# Fitting a nanobody to a hemin binding protein

A glutamate stands out on one strand of the target, a hemin binding protein from Gammaproteobacteria, placing a negative charge beside a hydrophobic patch. All structures and outcomes here come from computational predictions of the interface, not from measurements.

Target sequence: MMFKSKLATFVGALVLAGSSFAAQGIPQSCPGINAIQSEGLPNAGEIFQGMYLAYNVSNYATPSNWVFIMGPVMADSEEMALESSNGLLATMSGTPEPQNDNEGNWICEYDTNEPNVAALAIQADDMISPLRMARYLRRAH

Starting nanobody: QVQLVESGGGLVQAGGSLRLSCAASGFTYLIFRMAWYRQAPGKEREWVAAIRVSTGRTKYADSVKGRFTISRDNAKNTVYLQMNSLKPEDTAVYYCYVFSRFFYWGQGTQVTVSA

Co-folded model of the target and the binder:
Amino acid sequence: MMFKSKLATFVGALVLAGSSFAAQGIPQSCPGINAIQSEGLPNAGEIFQGMYLAYNVSNYATPSNWVFIMGPVMADSEEMALESSNGLLATMSGTPEPQNDNEGNWICEYDTNEPNVAALAIQADDMISPLRMARYLRRAH
Amino acid sequence: QVQLVESGGGLVQAGGSLRLSCAASGFTYLIFRMAWYRQAPGKEREWVAAIRVSTGRTKYADSVKGRFTISRDNAKNTVYLQMNSLKPEDTAVYYCYVFSRFFYWGQGTQVTVSA
Repeated sequence: MMFKSKLATFVGALVLAGSSFAAQGIPQSCPGINAIQSEGLPNAGEIFQGMYLAYNVSNYATPSNWVFIMGPVMADSEEMALESSNGLLATMSGTPEPQNDNEGNWICEYDTNEPNVAALAIQADDMISPLRMARYLRRAH
Repeated sequence: QVQLVESGGGLVQAGGSLRLSCAASGFTYLIFRMAWYRQAPGKEREWVAAIRVSTGRTKYADSVKGRFTISRDNAKNTVYLQMNSLKPEDTAVYYCYVFSRFFYWGQGTQVTVSA
């Protein structure tokens, strides 16, 4: 129960983005670093006390919809987590190719210079829904 | 279903060694990061060591650099933390973390270092 309200707040704006997209093809390329950096990370969710994942949902000027996730970051608040994550985003690098995770997901892995912090773009079909976003964040136990 | 099981914790005298293990099961082949975090009583959880799976690159918190070594057994999806020259300030619950498409951690294993 302690994560319910934070997840609901976290994904509340996403409910208005619509329900489902047309079937998307296999991505031929990953989102560019500049496109990701220009949109920034406007959202963060607490996955454990003091530990956050930051994210954004966008097509990033590609034919696909993506959920971009960065984390975990340690912070005292959501505001501080966003500040920290956007700072790391500014130094992100890499020109990945889409990888299939053997469960039908296409994933792009970027470099953050912090081995304990991951930066991923995940091709989203139904990920915009609040229920799908909650599954991506996973419970903190 | 995904499971992370830490083991190898215990009570040890200062200067001693312990080897922690984290067995990861139920994952796909696509794991991006494996890491150890720790939490001492009354303190915030802190990062200890991490390995980037695709490259094998490792990084350590300054407080453990030179004493702790993270390693991975690719065949078993198991990550280890070899802890040498242990100090009382290393006393904490140690958590294994895995970053795949989702973020996972275990229940932790207690390490207690007596003076």

Residues are numbered sequentially along each chain, not by an antibody scheme. Each mutant alters the baseline, the best nanobody so far, and is compared with it.

## The hydrophobic patch and nearby helix

What happens on mutating phenylalanine 102 to tyrosine and tyrosine 104 to phenylalanine? In the binder's CDR3 loop, Phe102 rests against target Tyr136, while Tyr104 has no consistent partner.

Result: Predicted affinity decreases. Tyr102 adds a hydrogen bond to target Arg139, and Phe104 meets target Ala140. Binder Trp105, however, trades target Phe48 and Ala140 for Met51, which may offset those gains.

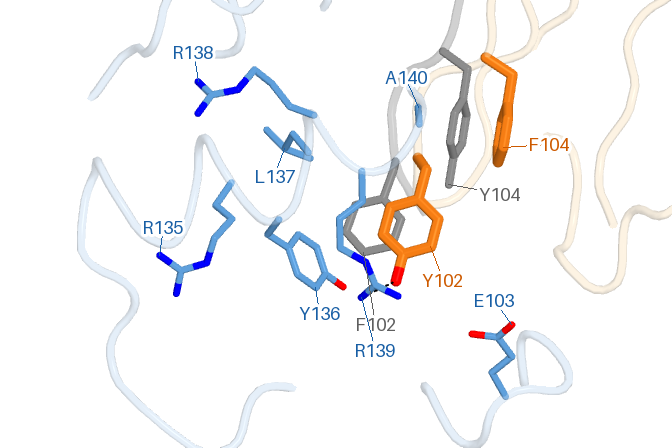
Phenylalanine 102 to tyrosine and tyrosine 104 to phenylalanine, with old side chains gray, new ones orange, and target residues, including Tyr136 and Arg139, blue. In every panel, a dashed line is a polar contact in that particular model; the text counts only contacts that most of the models share.

What about leucine 30 to methionine with phenylalanine 99 to leucine? Leu30 in CDR1 contacts target Gln99 and Asp101; Phe99 in CDR3 covers target Leu53, Ala118 and Leu120.

Result: The pair is predicted to diminish binding greatly, and no reliable complex emerges. Poorer coverage of the hydrophobic patch is plausible, though either mutation could contribute.

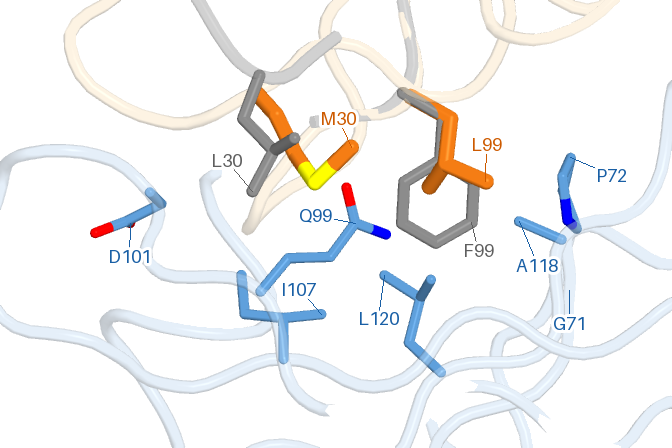
Leucine 30 to methionine and phenylalanine 99 to leucine, overlaid on the earlier pose near target Gln99 and Leu120.

How does phenylalanine 32 to arginine fare? This CDR1 ring lies against target Ile107, Glu109 and Leu120.

Result: Predicted affinity decreases sharply, and the binder's placement becomes uncertain. Despite the nearby glutamate, this spot probably suits a nonpolar ring better than a charge.

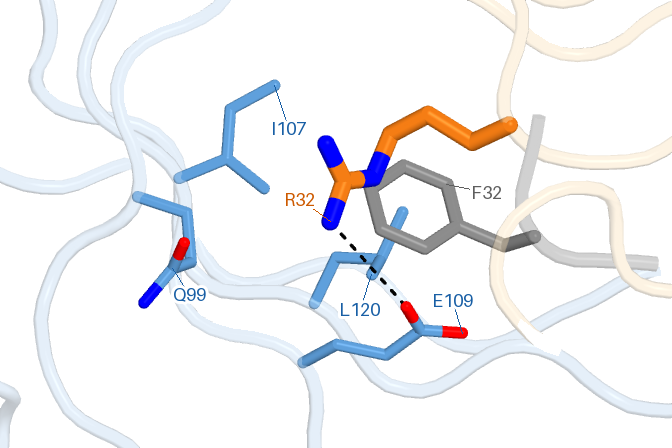
Phenylalanine 32 to arginine beside target Ile107, Glu109 and Leu120.

What follows from serine 100 to isoleucine plus phenylalanine 103 to arginine? In CDR3, Ser100 grazes target Leu120, and Phe103 nestles against target Ile47, Met51 and Pro72.

Result: Predicted affinity decreases steeply, with no dependable binding position. Burying a charge among nonpolar residues is a likely cost, although isoleucine's bulk may also matter.

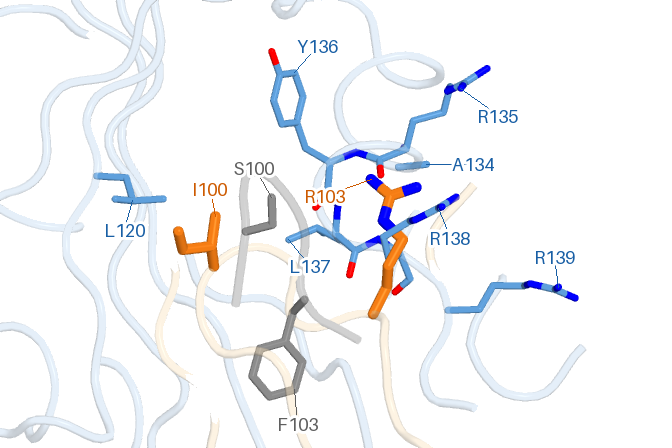
Serine 100 to isoleucine and phenylalanine 103 to arginine, superimposed on the earlier pose near target Leu120 and Tyr136.

## The acidic edge and adjoining strands

What do tyrosine 29 to asparagine and serine 54 to arginine do? Tyr29 in CDR1 brushes target Asn102, and Ser54 in CDR2 just reaches target Glu109.

Result: They are predicted to boost binding, and this mutant becomes the baseline. Arg54 forms a salt bridge with target Glu109, while Asn29 only skims target Asp101, Asn102 and Glu103. The charge pairing seems the likelier cause, but neither mutation is tested alone.

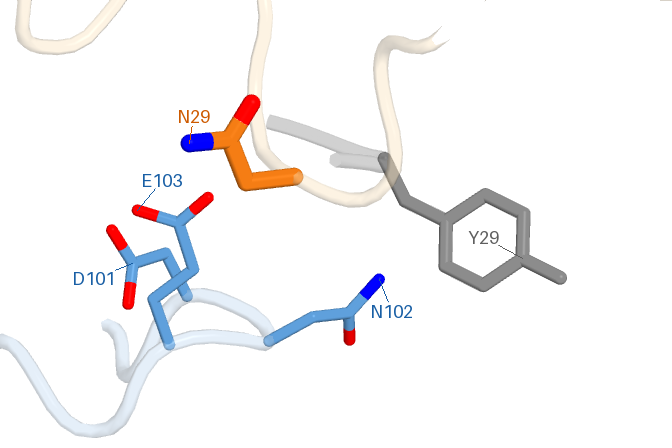
Tyrosine 29 to asparagine near target Asp101, Asn102 and Glu103.

What does phenylalanine 99 to leucine do alone? In this baseline, the ring touches target Pro72, Ala118 and Leu120.

Result: It is predicted to diminish binding. Of those partners, leucine keeps only Ala118, suggesting that it is too small to span the patch.

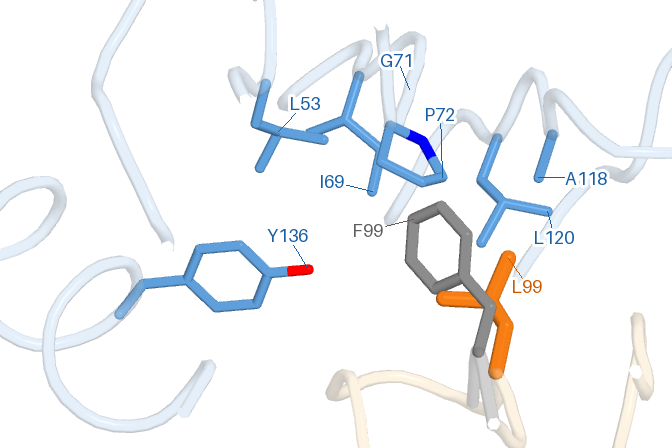
Phenylalanine 99 to leucine among target Pro72, Ala118 and Leu120.

How about arginine 57 to tryptophan? This CDR2 arginine forms a salt bridge with target Asp111, hydrogen bonds to target Asn113 and leans on target Pro115.

Result: Predicted affinity decreases. Tryptophan lies along target Asn113, Glu114 and Pro115 without those polar bonds, and binder Arg33 and Ala50 stop packing against Pro115. The bulky ring may unsettle its neighbours.

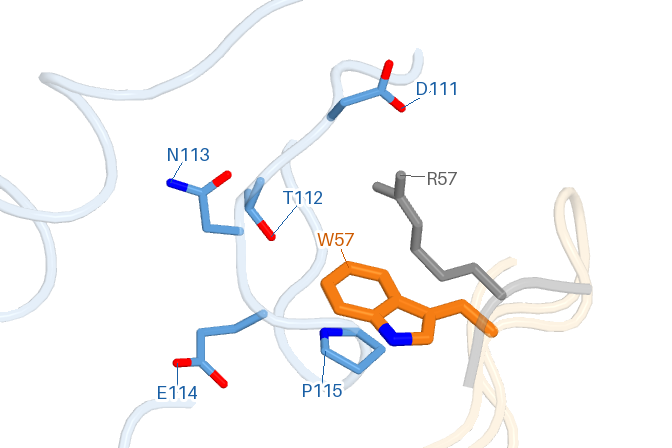
Arginine 57 to tryptophan alongside target Asp111, Asn113 and Pro115.

What comes of phenylalanine 32 to lysine with arginine 101 to tyrosine? Phe32 contacts target Ile107, Glu109 and Leu120. Arg101 in CDR3 pairs with target Asp101 and Glu103, lies across target Asn105, Ile107 and Ile122, and makes a backbone hydrogen bond to target Tyr136.

Result: A large decrease in predicted affinity follows, without a trustworthy complex. The mutant probably puts charge where it is unwelcome while removing it from acidic partners.

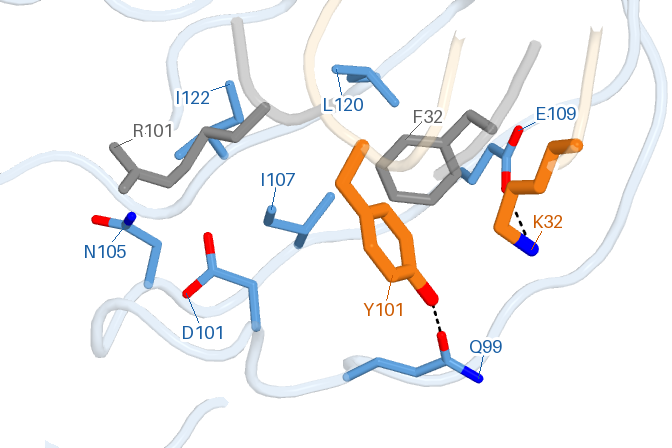
Phenylalanine 32 to lysine and arginine 101 to tyrosine near target Asp101, Ile107 and Glu109.

And serine 100 to proline with arginine 101 to tryptophan? Ser100 lightly touches target Leu120, while Arg101 bridges to target Asp101 and Glu103.

Result: This combination is predicted to diminish binding severely, leaving the pose unresolved. Tryptophan cannot replace the salt bridges, and proline may distort the loop.

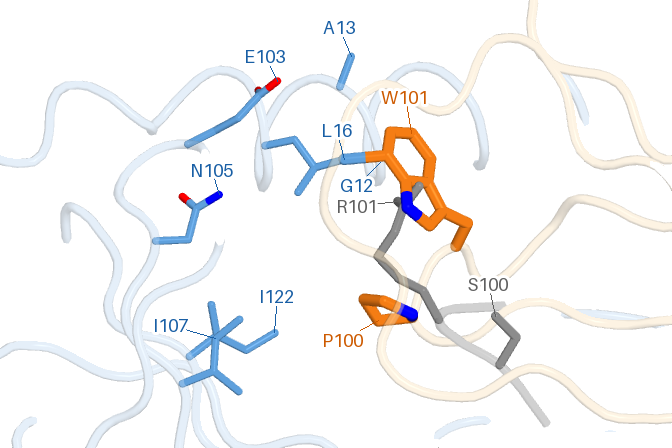
Serine 100 to proline and arginine 101 to tryptophan near target Glu103, Asn105 and Ile107.

## Around the target's Pro115 loop

What is the effect of arginine 33 to leucine? Arg33 in CDR1 pairs with target Glu109, hydrogen bonds to the target backbone at Pro115 and Val117, and presses against Pro115 and Ala118.

Result: Predicted affinity increases, and Leu33 joins the baseline. Leucine contacts target Asn116, while binder Arg52 takes over the bond to Val117 and binder Arg57 gains one to target Thr112's backbone. With binder Arg52 and Arg54 nearby, Arg33 may have been surplus charge.

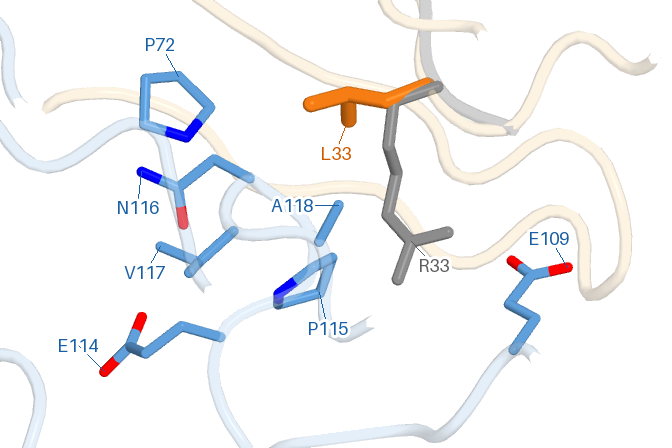
Arginine 33 to leucine beside target Glu109, Pro115 and Asn116.

How do phenylalanine 32 to leucine and arginine 52 to glutamate fare? Phe32 sits on target Ile107, Glu109 and Leu120; Arg52 in CDR2 engages target Glu109, Pro115 and the Val117 backbone.

Result: Predicted affinity decreases greatly, and the binder docks differently. Leu32 now meets target Pro72, Asn116 and Ala118, and Glu52 meets target Met74. Repulsion from target Glu109 may help drive the move.

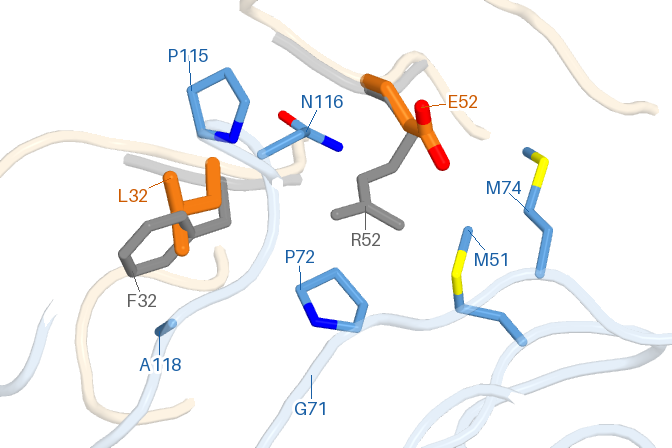
Phenylalanine 32 to leucine and arginine 52 to glutamate, with the old binder overlaid on the new pose near target Pro72, Met74 and Asn116.

What about lysine 59 to asparagine with phenylalanine 103 to leucine? Lys59 in CDR2 forms a salt bridge with target Glu114 and touches Pro115; Phe103 now contacts target Ile47, Leu137 and Ala140.

Result: The mutant is predicted to boost binding, and both mutations carry forward. Asn59 hydrogen bonds to target Glu114 and Asn116. Leu103 fits against target Pro72 and Ala140, bonding backbone to backbone with target His141. The new hydrogen bonds at either position could explain the gain.

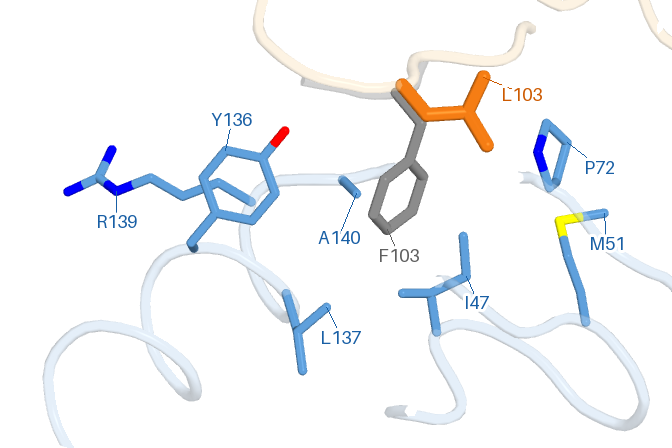
Phenylalanine 103 to leucine among target Ile47, Pro72 and Ala140.

What happens with arginine 57 to histidine? Arg57 currently bonds to target Thr112's backbone and touches target Pro115.

Result: Predicted affinity is essentially unchanged, so the baseline stays. Histidine makes no lasting contact, but binder Arg52 gains a salt bridge to target Asp111, perhaps compensating.

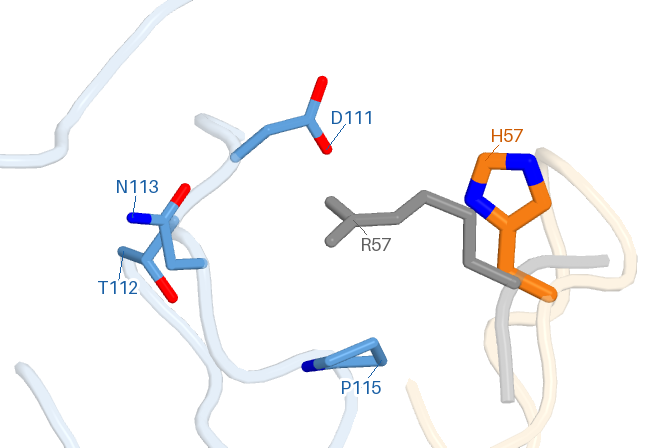
Arginine 57 to histidine near target Asp111, Thr112 and Pro115.

What do leucine 33 to methionine and threonine 55 to isoleucine bring? Leu33 contacts target Asn116, and Thr55 in CDR2 grazes target Asp111.

Result: Together they are predicted to diminish binding. Met33 still reaches Asn116, while Ile55 has no stable partner. Binder Arg52 and Arg57 lose their hydrogen bonds to the target backbone, which may outweigh contacts gained elsewhere.

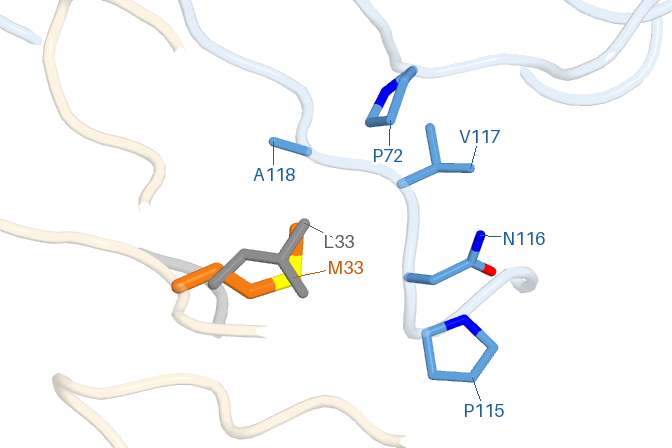
Leucine 33 to methionine beside target Pro115, Asn116 and Val117.

How about arginine 52 to methionine with arginine 54 to tryptophan? Both arginines pair with target Glu109; Arg54 also reaches target Asp111, and Arg52 bonds to the target backbone at Pro115 and Val117.

Result: Predicted affinity decreases sharply, and no convincing arrangement appears. Neutral replacements probably leave the acidic edge without the countercharge it needs.

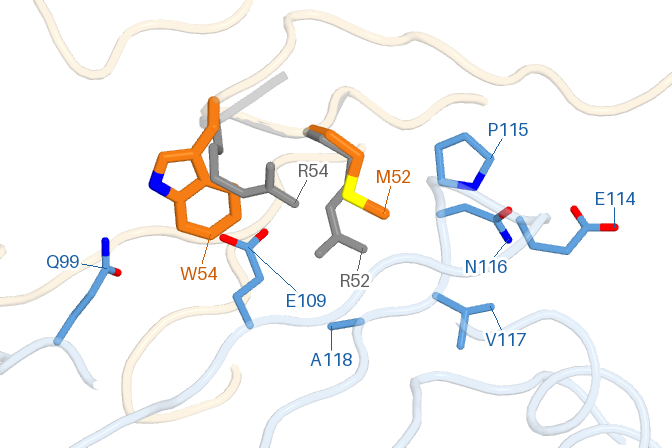
Arginine 52 to methionine and arginine 54 to tryptophan, placed on the earlier pose near target Glu109 and Pro115.

## The framework side

What does tyrosine 97 to lysine do? At the base of CDR3, Tyr97 lies against target Met51, as does binder framework residue Tyr37.

Result: It is predicted to diminish binding greatly. Lysine still touches Met51, but binder Leu103 loses its backbone bond to target His141. These contacts hardly explain so large an effect; partly burying a charge might.

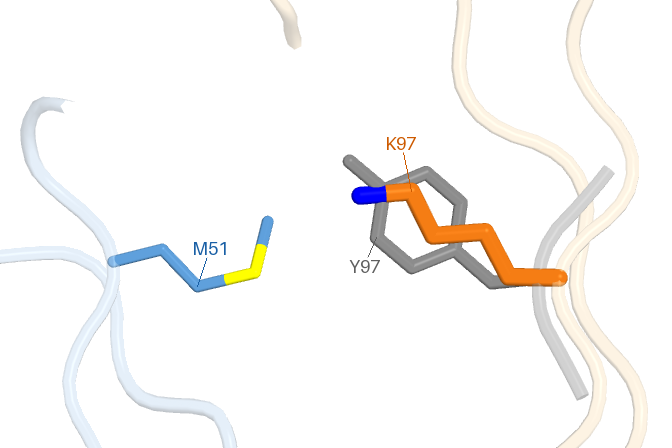
Tyrosine 97 to lysine against target Met51.

## The whole interface

The best design carries Asn29, Leu33, Arg54, Asn59 and Leu103, and its predicted affinity is far above that of the start, with a confidently modelled interface.

Final nanobody: QVQLVESGGGLVQAGGSLRLSCAASGFTNLIFLMAWYRQAPGKEREWVAAIRVRTGRTNYADSVKGRFTISRDNAKNTVYLQMNSLKPEDTAVYYCYVFSRFLYWGQGTQVTVSA

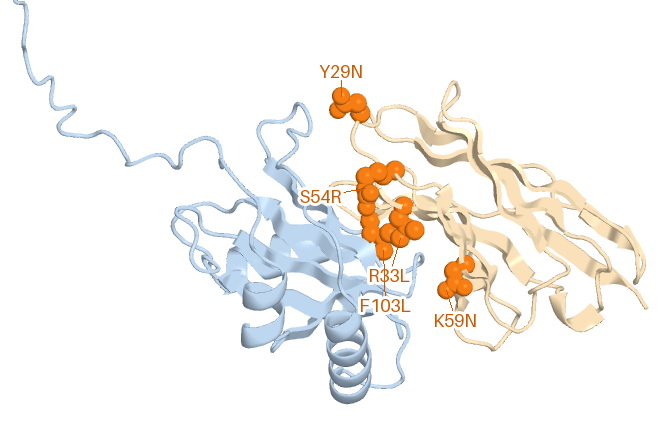
The final complex, with the target pale blue, the binder pale orange and mutated side chains as orange spheres.

The predictions favor positive charge aimed at the target's acids: binder Arg52 and Arg54 at target Glu109 and Asp111, and binder Arg101 at target Asp101, although the evidence comes from paired mutations. Single mutations support aromatic rings at binder positions 32, 97 and 99, covering target Ile107, Met51 and Leu120. Leucine suits binder position 33, a hydrogen-bonding asparagine at 59 works alongside leucine at 103, and position 57 tolerates histidine.

The predictions argue against positive charge at binder positions 32 and 97, a smaller side chain at 99, and tryptophan at 57. Charge at 103 and an acid at 52 are probably best avoided too.